The target was an RNA 2',3'-cyclic phosphodiesterase from an unclassified Candidatus Bathyarchaeota archaeon, possibly a single domain of the protein. The site was a stretch of β-strands and adjoining loops, where aromatic side chains lay among arginines, histidines and threonines.

Target sequence: MADRCFVSVDVDDAPLMAAFSRAQRAIESTGADVKSVEGENIHITLKFLGEIPESETAQVADLVRSISFKAFTLDFHGVGVFPGMSRPSVIWAGVSGEASEMLAVFTELEKGLRGLGFEPERRPFQPHVTLCRVRSGRNRAQLAEVIEMMKDEVFGPLKVEHIRFKKSILTKSGPIYTTLAESRVLE

Starting design, a 69-residue minibinder: MTDEEAAYFLSFIVDYMIENGEMEKIMKKFSYEELPEILKEFMKENPDYDGFYDLVKRFKKFLEKKLKQ

Computed backbone of the complex, before any changes:
């Protein structure tokens, strides 16, 4: 069975996780038909690898373990909705500023993956987390009110110390993510 | 929807594809410069989707149709 693999930054800061959970509960309280991302699954995806053979999995794990960087901070701020409130599909929390340190780590990762024969990603680098996905237009007006109240919400900082190589296993109750490797801390 | 907004929205679709694979392979047949414009075109032609999951399903069909051309 092939697993879907990706490289991510995990959200493992308790205050930040609590802030995201509060936002998810506020959204749910509107009665809008949404699916909240499980707290343990909230993350930033740096690179989606897809289904890869186990031999390539070992090579990617070694690459990720070889990456090191000085810890840096991402400041989570703001709630957005795509494509817009007329027909909402996703509700997300963004990162303030340019995220230059994260972009540098992503660039190093991409260079290493290209050396392993993976095609470079051409999607724009835009760090964010998904809070909820919308199932239908039920209670759209109430959802719009809550989103407007949260559009400039300050969620707080995340200290990024690792990137992690993950696999996703789909179960009846949703995806389960397992860490295959993590980067080194640079002190 | 601007090109920047479309590209950002695409990242949410890609995140979802971690679980679902088939659409990801189809998307890789298009360049990053193409995909935001294709998404905007799709959105204009398909204004009646209902939520994220319906949007993704229809977008997959739209991409498959473009590959046949």
């Amino acid at each position: 069975m092939a697993d879907r693999c990706f490289v991510s930054v995990d959200v493992d800061d308790a205050p930040l996780m609590a802030a995201f959970s509060r936002a998810q509960r506020a959204i749910e309280s509107t009665g809008a038909d949404v699916k909240s991302v499980e707290g343990e699954n909230i993350h930033i995806t740096l690179k989606f690898l897809g289904e890869i053979p186990e031999s390539e999995t070992a090579q990617v794990a070694d690459l990720v373990r070889s990456i090191s960087f000085k810890a840096f901070t991402l400041d989570f701020h703001g709630v957005g909705v795509f494509p817009g409130m007329s027909r909402p599909s996703v509700i997300w929390a963004g990162v303030s500023g340019e995220a230059s340190e994260m972009l540098a780590v992503f660039t190093e990762l991409e260079k290493g993956l290209r050396g392993l024969g993976f095609e470079p990603e051409r999607r724009p680098f835009q760090p964010h987390v998904t809070l909820c996905r919308v199932r239908s237009g039920r209670n759209r007006a109430q959802l719009a009110e809550v989103i407007e109240m949260m559009k400039d919400e300050v969620f707080g900082p995340l200290k990024v110390e690792h990137i992690r190589f993950k696999k996703s296993i789909l179960t009846k109750s949703g995806p389960i993510y397992t860490t295959l490797a993590e980067s080194r801390v640079l002190e | 929807m601007t090109d920047e907004e479309a590209a950002y929205f695409l990242s949410f679709i890609v995140d979802y594809m971690i679980e679902n694979g088939e659409m990801e392979k189809i998307m890789k047949k298009f360049s990053y410069e193409e995909l935001p414009e294709i998404l905007k075109e799709f959105m204009k032609e398909n204004p009646d989707y209902d939520g994220f999951y319906d949007l993704v399903k229809r977008f997959k069909k739209f991409l498959e149709k473009k590959l046949k051309q």

All structures and outcomes here were computed, and no binding was measured. The binder's first helix lay along the strands, reaching target F82 at one end and F48 near the other, while a later loop and helix 4 met target R87 and R133–G137. Each round made substitutions in the template, the best design so far, and was judged against it.

Round 1 made F9L and L10F in helix 1. Binder F9 had rested against target F82, P83, S89 and V90, whereas L10 had no lasting contact. The variant ranked better and became the template. L9 retained only F82, but F10 reached target R123. An aromatic ring can lie favorably against arginine, which may have outweighed the lost contacts, although the two substitutions were not separated.

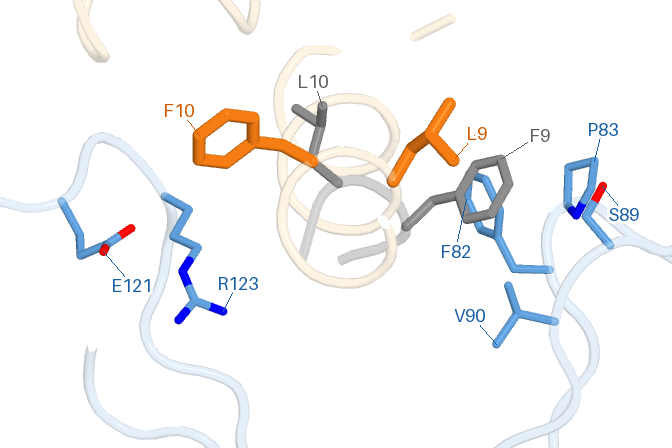
F9L and L10F near target F82, V90 and R123, with old side chains in gray, new ones in orange and target residues in blue. Throughout, dashed lines are the polar contacts of just the one model drawn; the text counts only contacts that most of the models share.

Round 2 introduced Y8F, F12L and V14D, also in helix 1. Y8 had touched target F82 and hydrogen-bonded to Q126, F12 had met F82, V90, W92 and H128, and V14 had touched F48. The modelled interface improved, and all three were carried forward. F8 lost the hydrogen bond but added W92 and H128, while L12 gave up W92, suggesting that the smaller leucine made room for the neighboring ring. D14 kept F48 and formed a salt bridge with target R123, another plausible contribution.

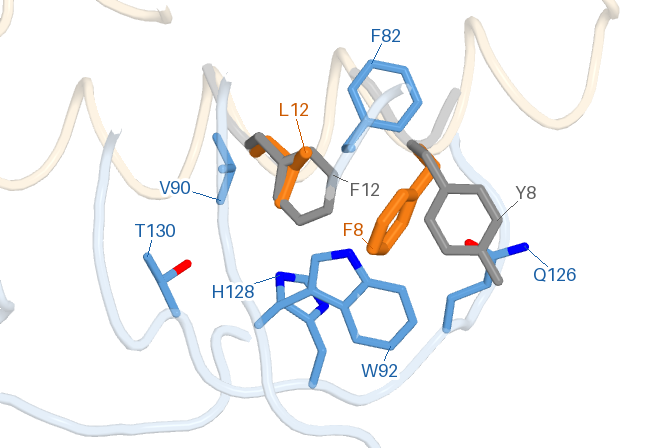
F12L and Y8F beside target F82, V90, W92 and H128.

Round 3 paired E19I in helix 1 with F52Y in helix 4. E19 had formed a salt bridge with target R133 and touched P175; F52 had lain against S89, V90 and R133, its backbone bonded to that of V134. This variant scored far below the template. Y52 kept those contacts and added a hydrogen bond to R133, but I19 had no stable partner, and binder D15 lost its bond to target H128. Removing the charge opposite R133 was the likelier cost.

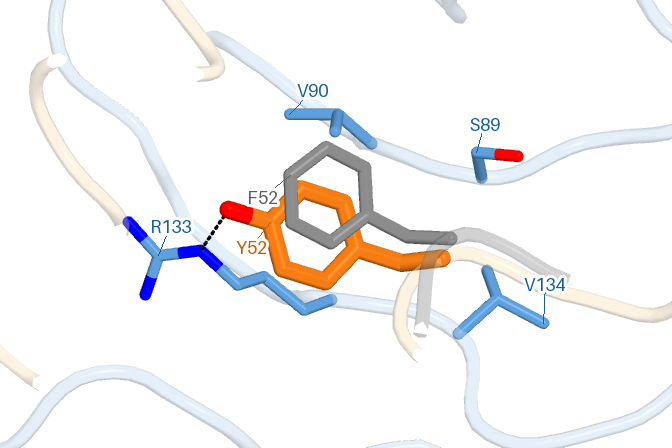
F52Y with target S89, V90, R133 and V134.

In round 4 the substitutions were D15G, Y16I and E24I. D15 had hydrogen-bonded to target T45 and H128, and Y16 had leaned on R133. E24, in helix 2, had touched F48 and G50 and bonded to the E51 backbone. Together they were predicted to impair binding severely. G15 only grazed R133, I16 lost contact, and I24 moved to target R4 and E51. Glycine offers no side-chain hydrogen bonds and tends to destabilize helices, so either effect could have contributed.

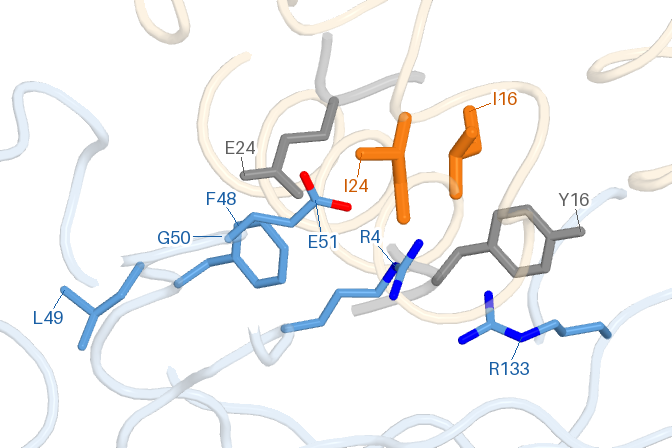
E24I and Y16I near target R4, F48, E51 and R133.

Round 5 combined L9R, L12F and E19N. L9 had touched target F82, L12 had met F82, V90 and H128, and E19 had paired with R133. The interface deteriorated sharply in the model. The binder shifted, leaving R9 without a partner, F12 on F82 alone and N19 bonded to target S168, while binder D15 left H128 and paired with R133. A charge beside the hydrophobic patch and the loss of one opposite R133 may both have unsettled the helix.

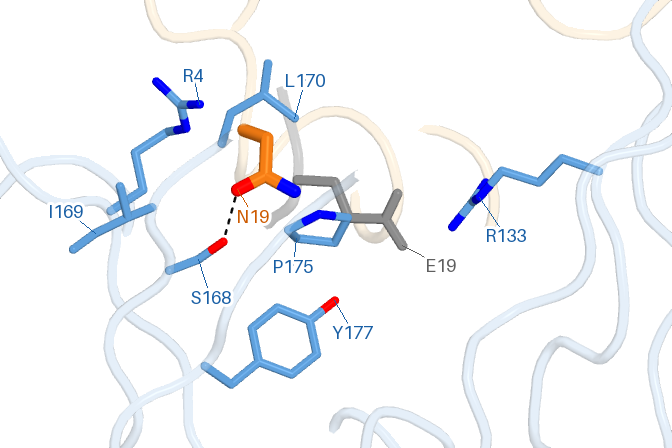
E19N among target R133, S168 and P175.

Round 6 tried D15L and E19D, with Y49Q in the loop before helix 4. The old residues had engaged target T45 and H128, R133 and P175, and R87, respectively. The design ranked far worse. The model could not place it reliably, so no new contacts could be read. Leucine could not have supplied the hydrogen bonds of D15, and aspartate may have been too short at 19, but both explanations remained conjecture.

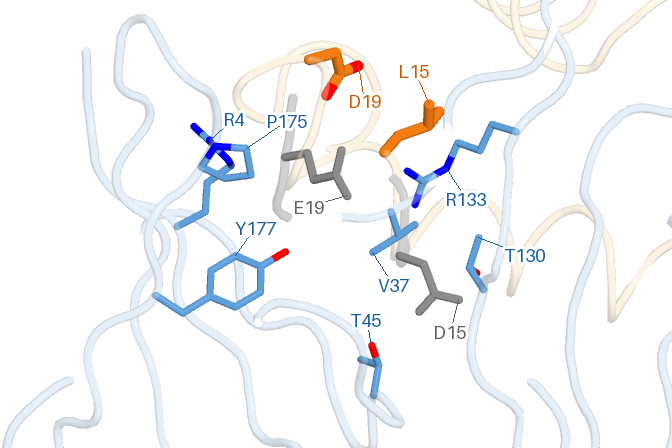
E19D and D15L, overlaid on the earlier design's pose, near target T45, T130 and R133.

Round 7 made E4S and A6V early in helix 1, where neither binder residue had a persistent target contact. The ranking was essentially unchanged, and the template was kept. S4 and V6 also stayed clear of the target, which probably explained their small effect.

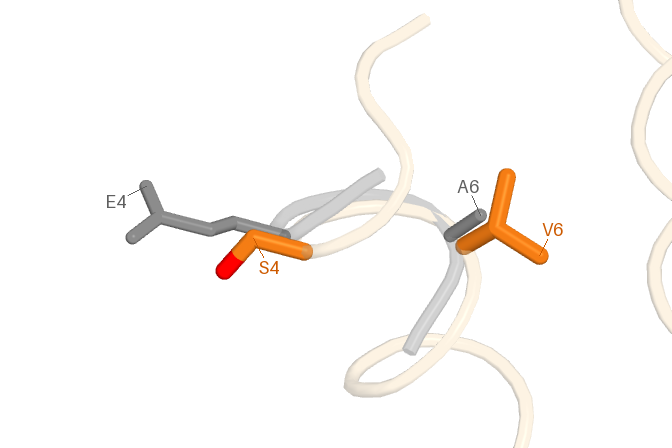
E4S and A6V, with no target residue near enough to be drawn.

Round 8 brought F8L and Y16Q. F8 had nestled among target F82, W92, Q126 and H128, and Y16 had rested on R133. The pair scored far below the template. L8 held only W92, and Q16 scarcely reached R133. Both sites had lost a broad, flat ring, which likely covered these surfaces better than either replacement could.

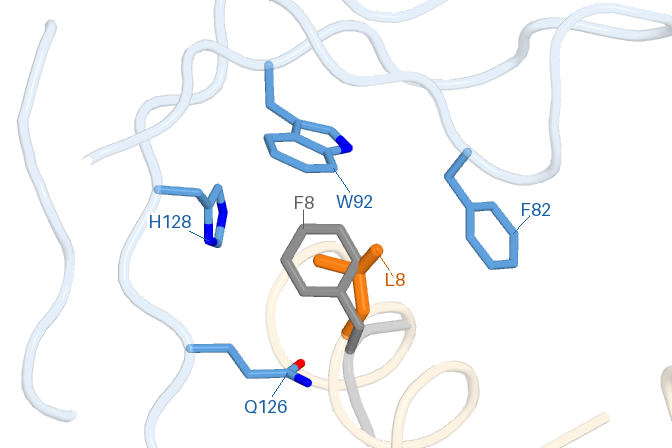
F8L against target F82, W92, Q126 and H128.

For round 9, the changes were L12F, D14P and I18F. L12 had touched target F82, V90 and H128, and D14 had met F48 and paired with R123. I18 had sat among target F6, T45, F48 and Y177, with a backbone bond to S168. A large impairment of binding was predicted. F12 added W92, but P14 lost the salt bridge. F18 kept only F6 and F48, its backbone now bonding to target R4. Proline probably strained the helix, and the ring at 18 may have fitted poorly.

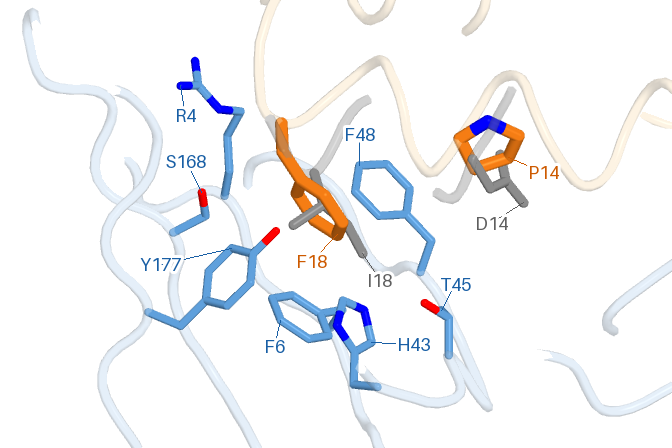
I18F and D14P near target F6, T45, F48 and Y177.

Round 10 made I13L in helix 1 and Y49F and D50E in the loop. I13 had no regular target contact, Y49 had touched target R87, and D50 had touched S136 and bonded to the G137 backbone. The variant scored above the template and replaced it. F49 reached P83 as well as R87, E50 kept its bond while lying more fully against G137, and L13 remained off the target. Elsewhere, the backbone of binder E4 gained a bond to target Q126. A snugger loop was a plausible cause, though leucine's preference for helices could also have helped.

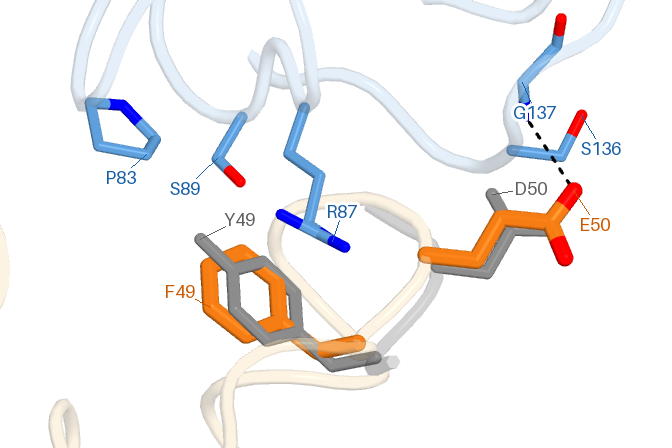
D50E and Y49F beside target P83, R87, S136 and G137.

Round 11 applied F8Y, L12F and F49Y, restoring the starting residues. F8 had touched target F82, W92, Q126 and H128, L12 had met F82, V90 and H128, and F49 had covered P83 and R87. The result ranked worse. F12 gained W92, but Y8 lost H128 and its backbone bond to Q126, while Y49 gave up P83 and gained a backbone bond to R87. As in round 2, positions 8 and 12 seemed to compete for space.

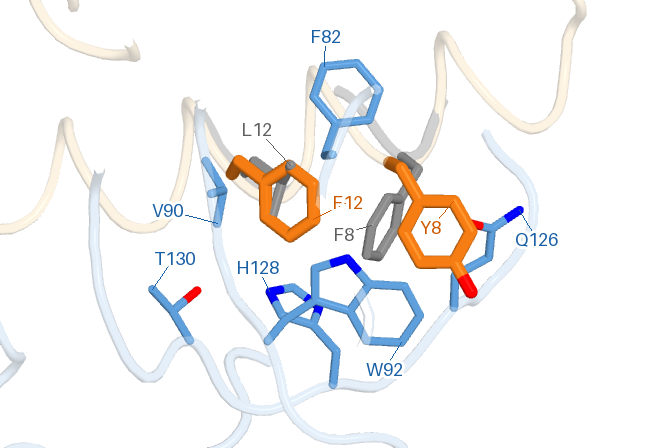
L12F and F8Y with target F82, V90, W92 and H128.

Round 12 tested A7S, F8I and E24I. A7 had touched target R123 and P124, F8 had occupied the patch around F82 and W92, and E24 had met F48 and G50 and bonded to the backbone of the like-charged E51. The modelled interface deteriorated greatly. S7 kept only R123, I8 merely brushed F82 and Q126, and I24 touched F48 and E51 without the bond. Removing a possible repulsion had not compensated, perhaps because isoleucine, like leucine earlier, could not fill the site at 8.

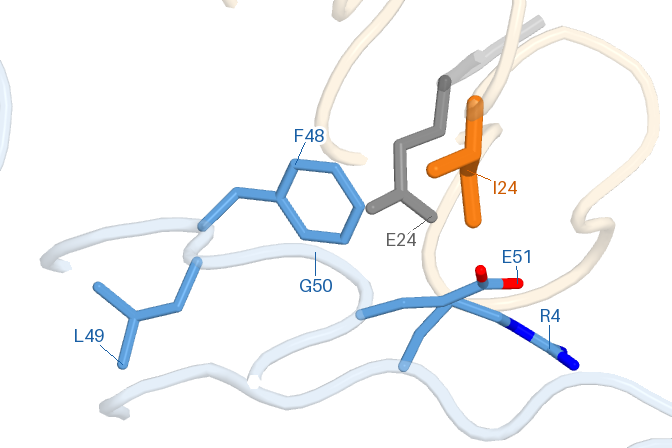
E24I near target F48, G50 and E51.

Round 13 consisted of E4R, F8I and D15E. The E4 backbone had bonded to target Q126, F8 had spanned F82, W92, Q126 and H128, and D15 had bonded to T45, H128 and T130. This design ranked far worse. The new arginine hardly met Q126, I8 touched only F82, and E15 bonded only to T130. The longer acid apparently missed the geometry of the polar cluster, though F8I clouded that inference.

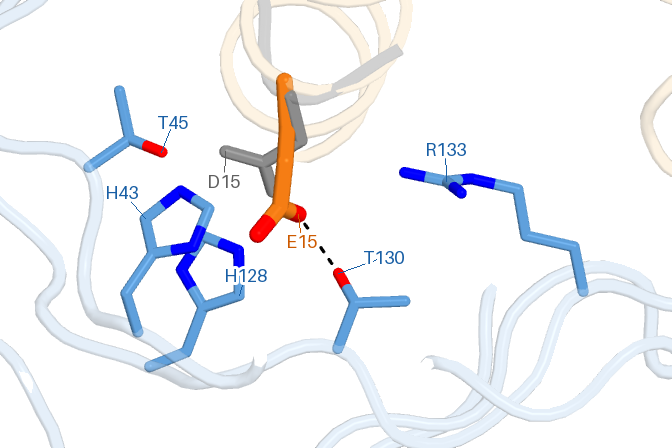
D15E beside target T45, H128 and T130.

Round 14 changed helix 1 with M17F and E19A, and helix 2 with K28N. M17 had touched target F48, E19 had engaged R133 and P175, and K28 had bonded to the E51 backbone. The substitutions were predicted to impair binding heavily. F17 still touched F48, A19 only skimmed L170, P175 and Y177, and N28 lost contact. Both shorter side chains had forfeited polar interactions, the likely source of the decline.

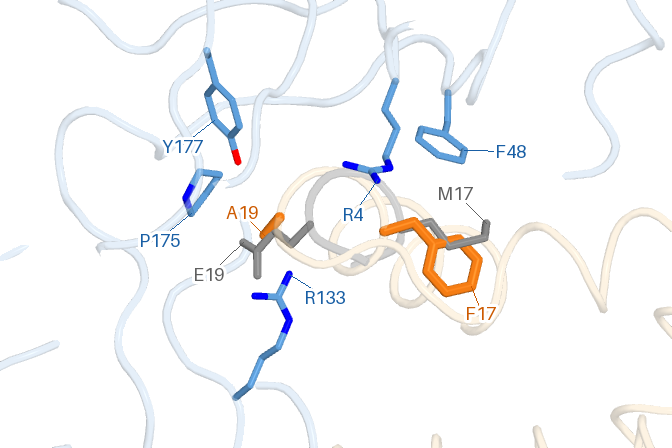
E19A and M17F near target F48, R133 and P175.

Round 15 altered two loops with Y32I and F49D. Y32 had touched target K47 and E119, bonding to the latter through its backbone, and F49 had lain over P83 and R87. The variant scored far below the template. I32 touched E119, P120 and R122 without that bond, and D49 left its patch, just reaching target R140. Binder D48 gained a salt bridge to R87, but F8 lost target F82. The charge pair apparently could not make up for the missing rings.

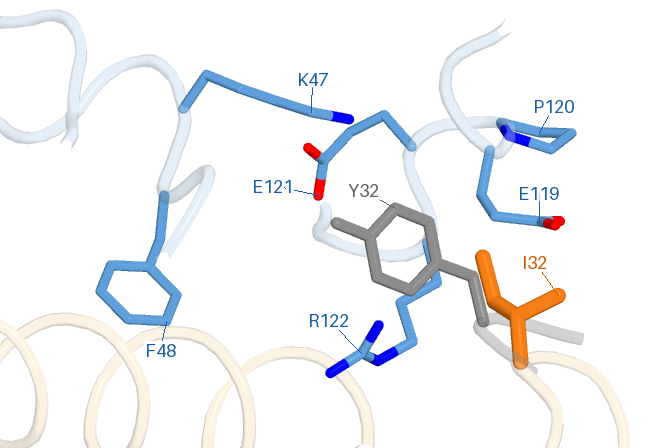
Y32I among target K47, E119, P120 and R122.

The round 10 design was the best overall and ranked far better than the start, with a confidently predicted interface. It carried Y8F, F9L, L10F, F12L, I13L, V14D, Y49F and D50E.

Final sequence: MTDEEAAFLFSLLDDYMIENGEMEKIMKKFSYEELPEILKEFMKENPDFEGFYDLVKRFKKFLEKKLKQ

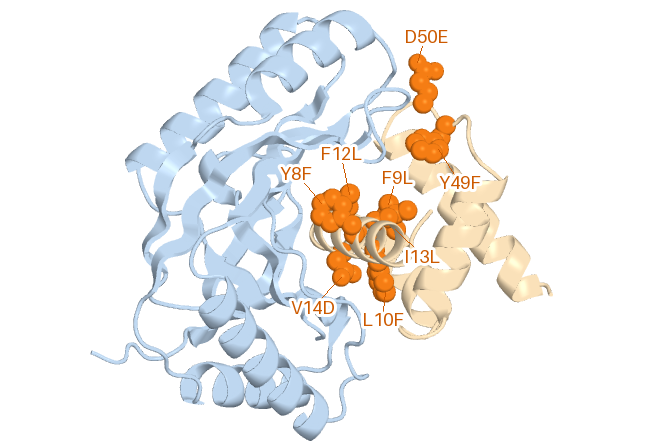
The final complex, with the target in pale blue, the binder in pale orange and side chains that differ from the start as orange spheres.

Because substitutions were always made in groups, the preferences at single positions remained inferences. The predictions favored a first helix with phenylalanine at 8 and leucines at 9 and 12 over the target's F82, V90 and W92 patch, and isoleucine at 18 against target F6, F48 and Y177. They favored acids of suitable length: binder D14 opposite target R123, D15 among T45, H128 and T130, and E19 opposite R133. Aromatic rings appeared to suit the target's arginines, with binder F10 on R123, F49 on R87 and P83, and Y16, F52 and Y53 around R133. Binder E24, K28 and E50 added bonds to the target backbone. The predictions disfavored designs with an aliphatic residue at 8, a return to phenylalanine at 12, any tested replacement of D15 or E19, glycine or proline within helix 1, or a charge at 9 or 49.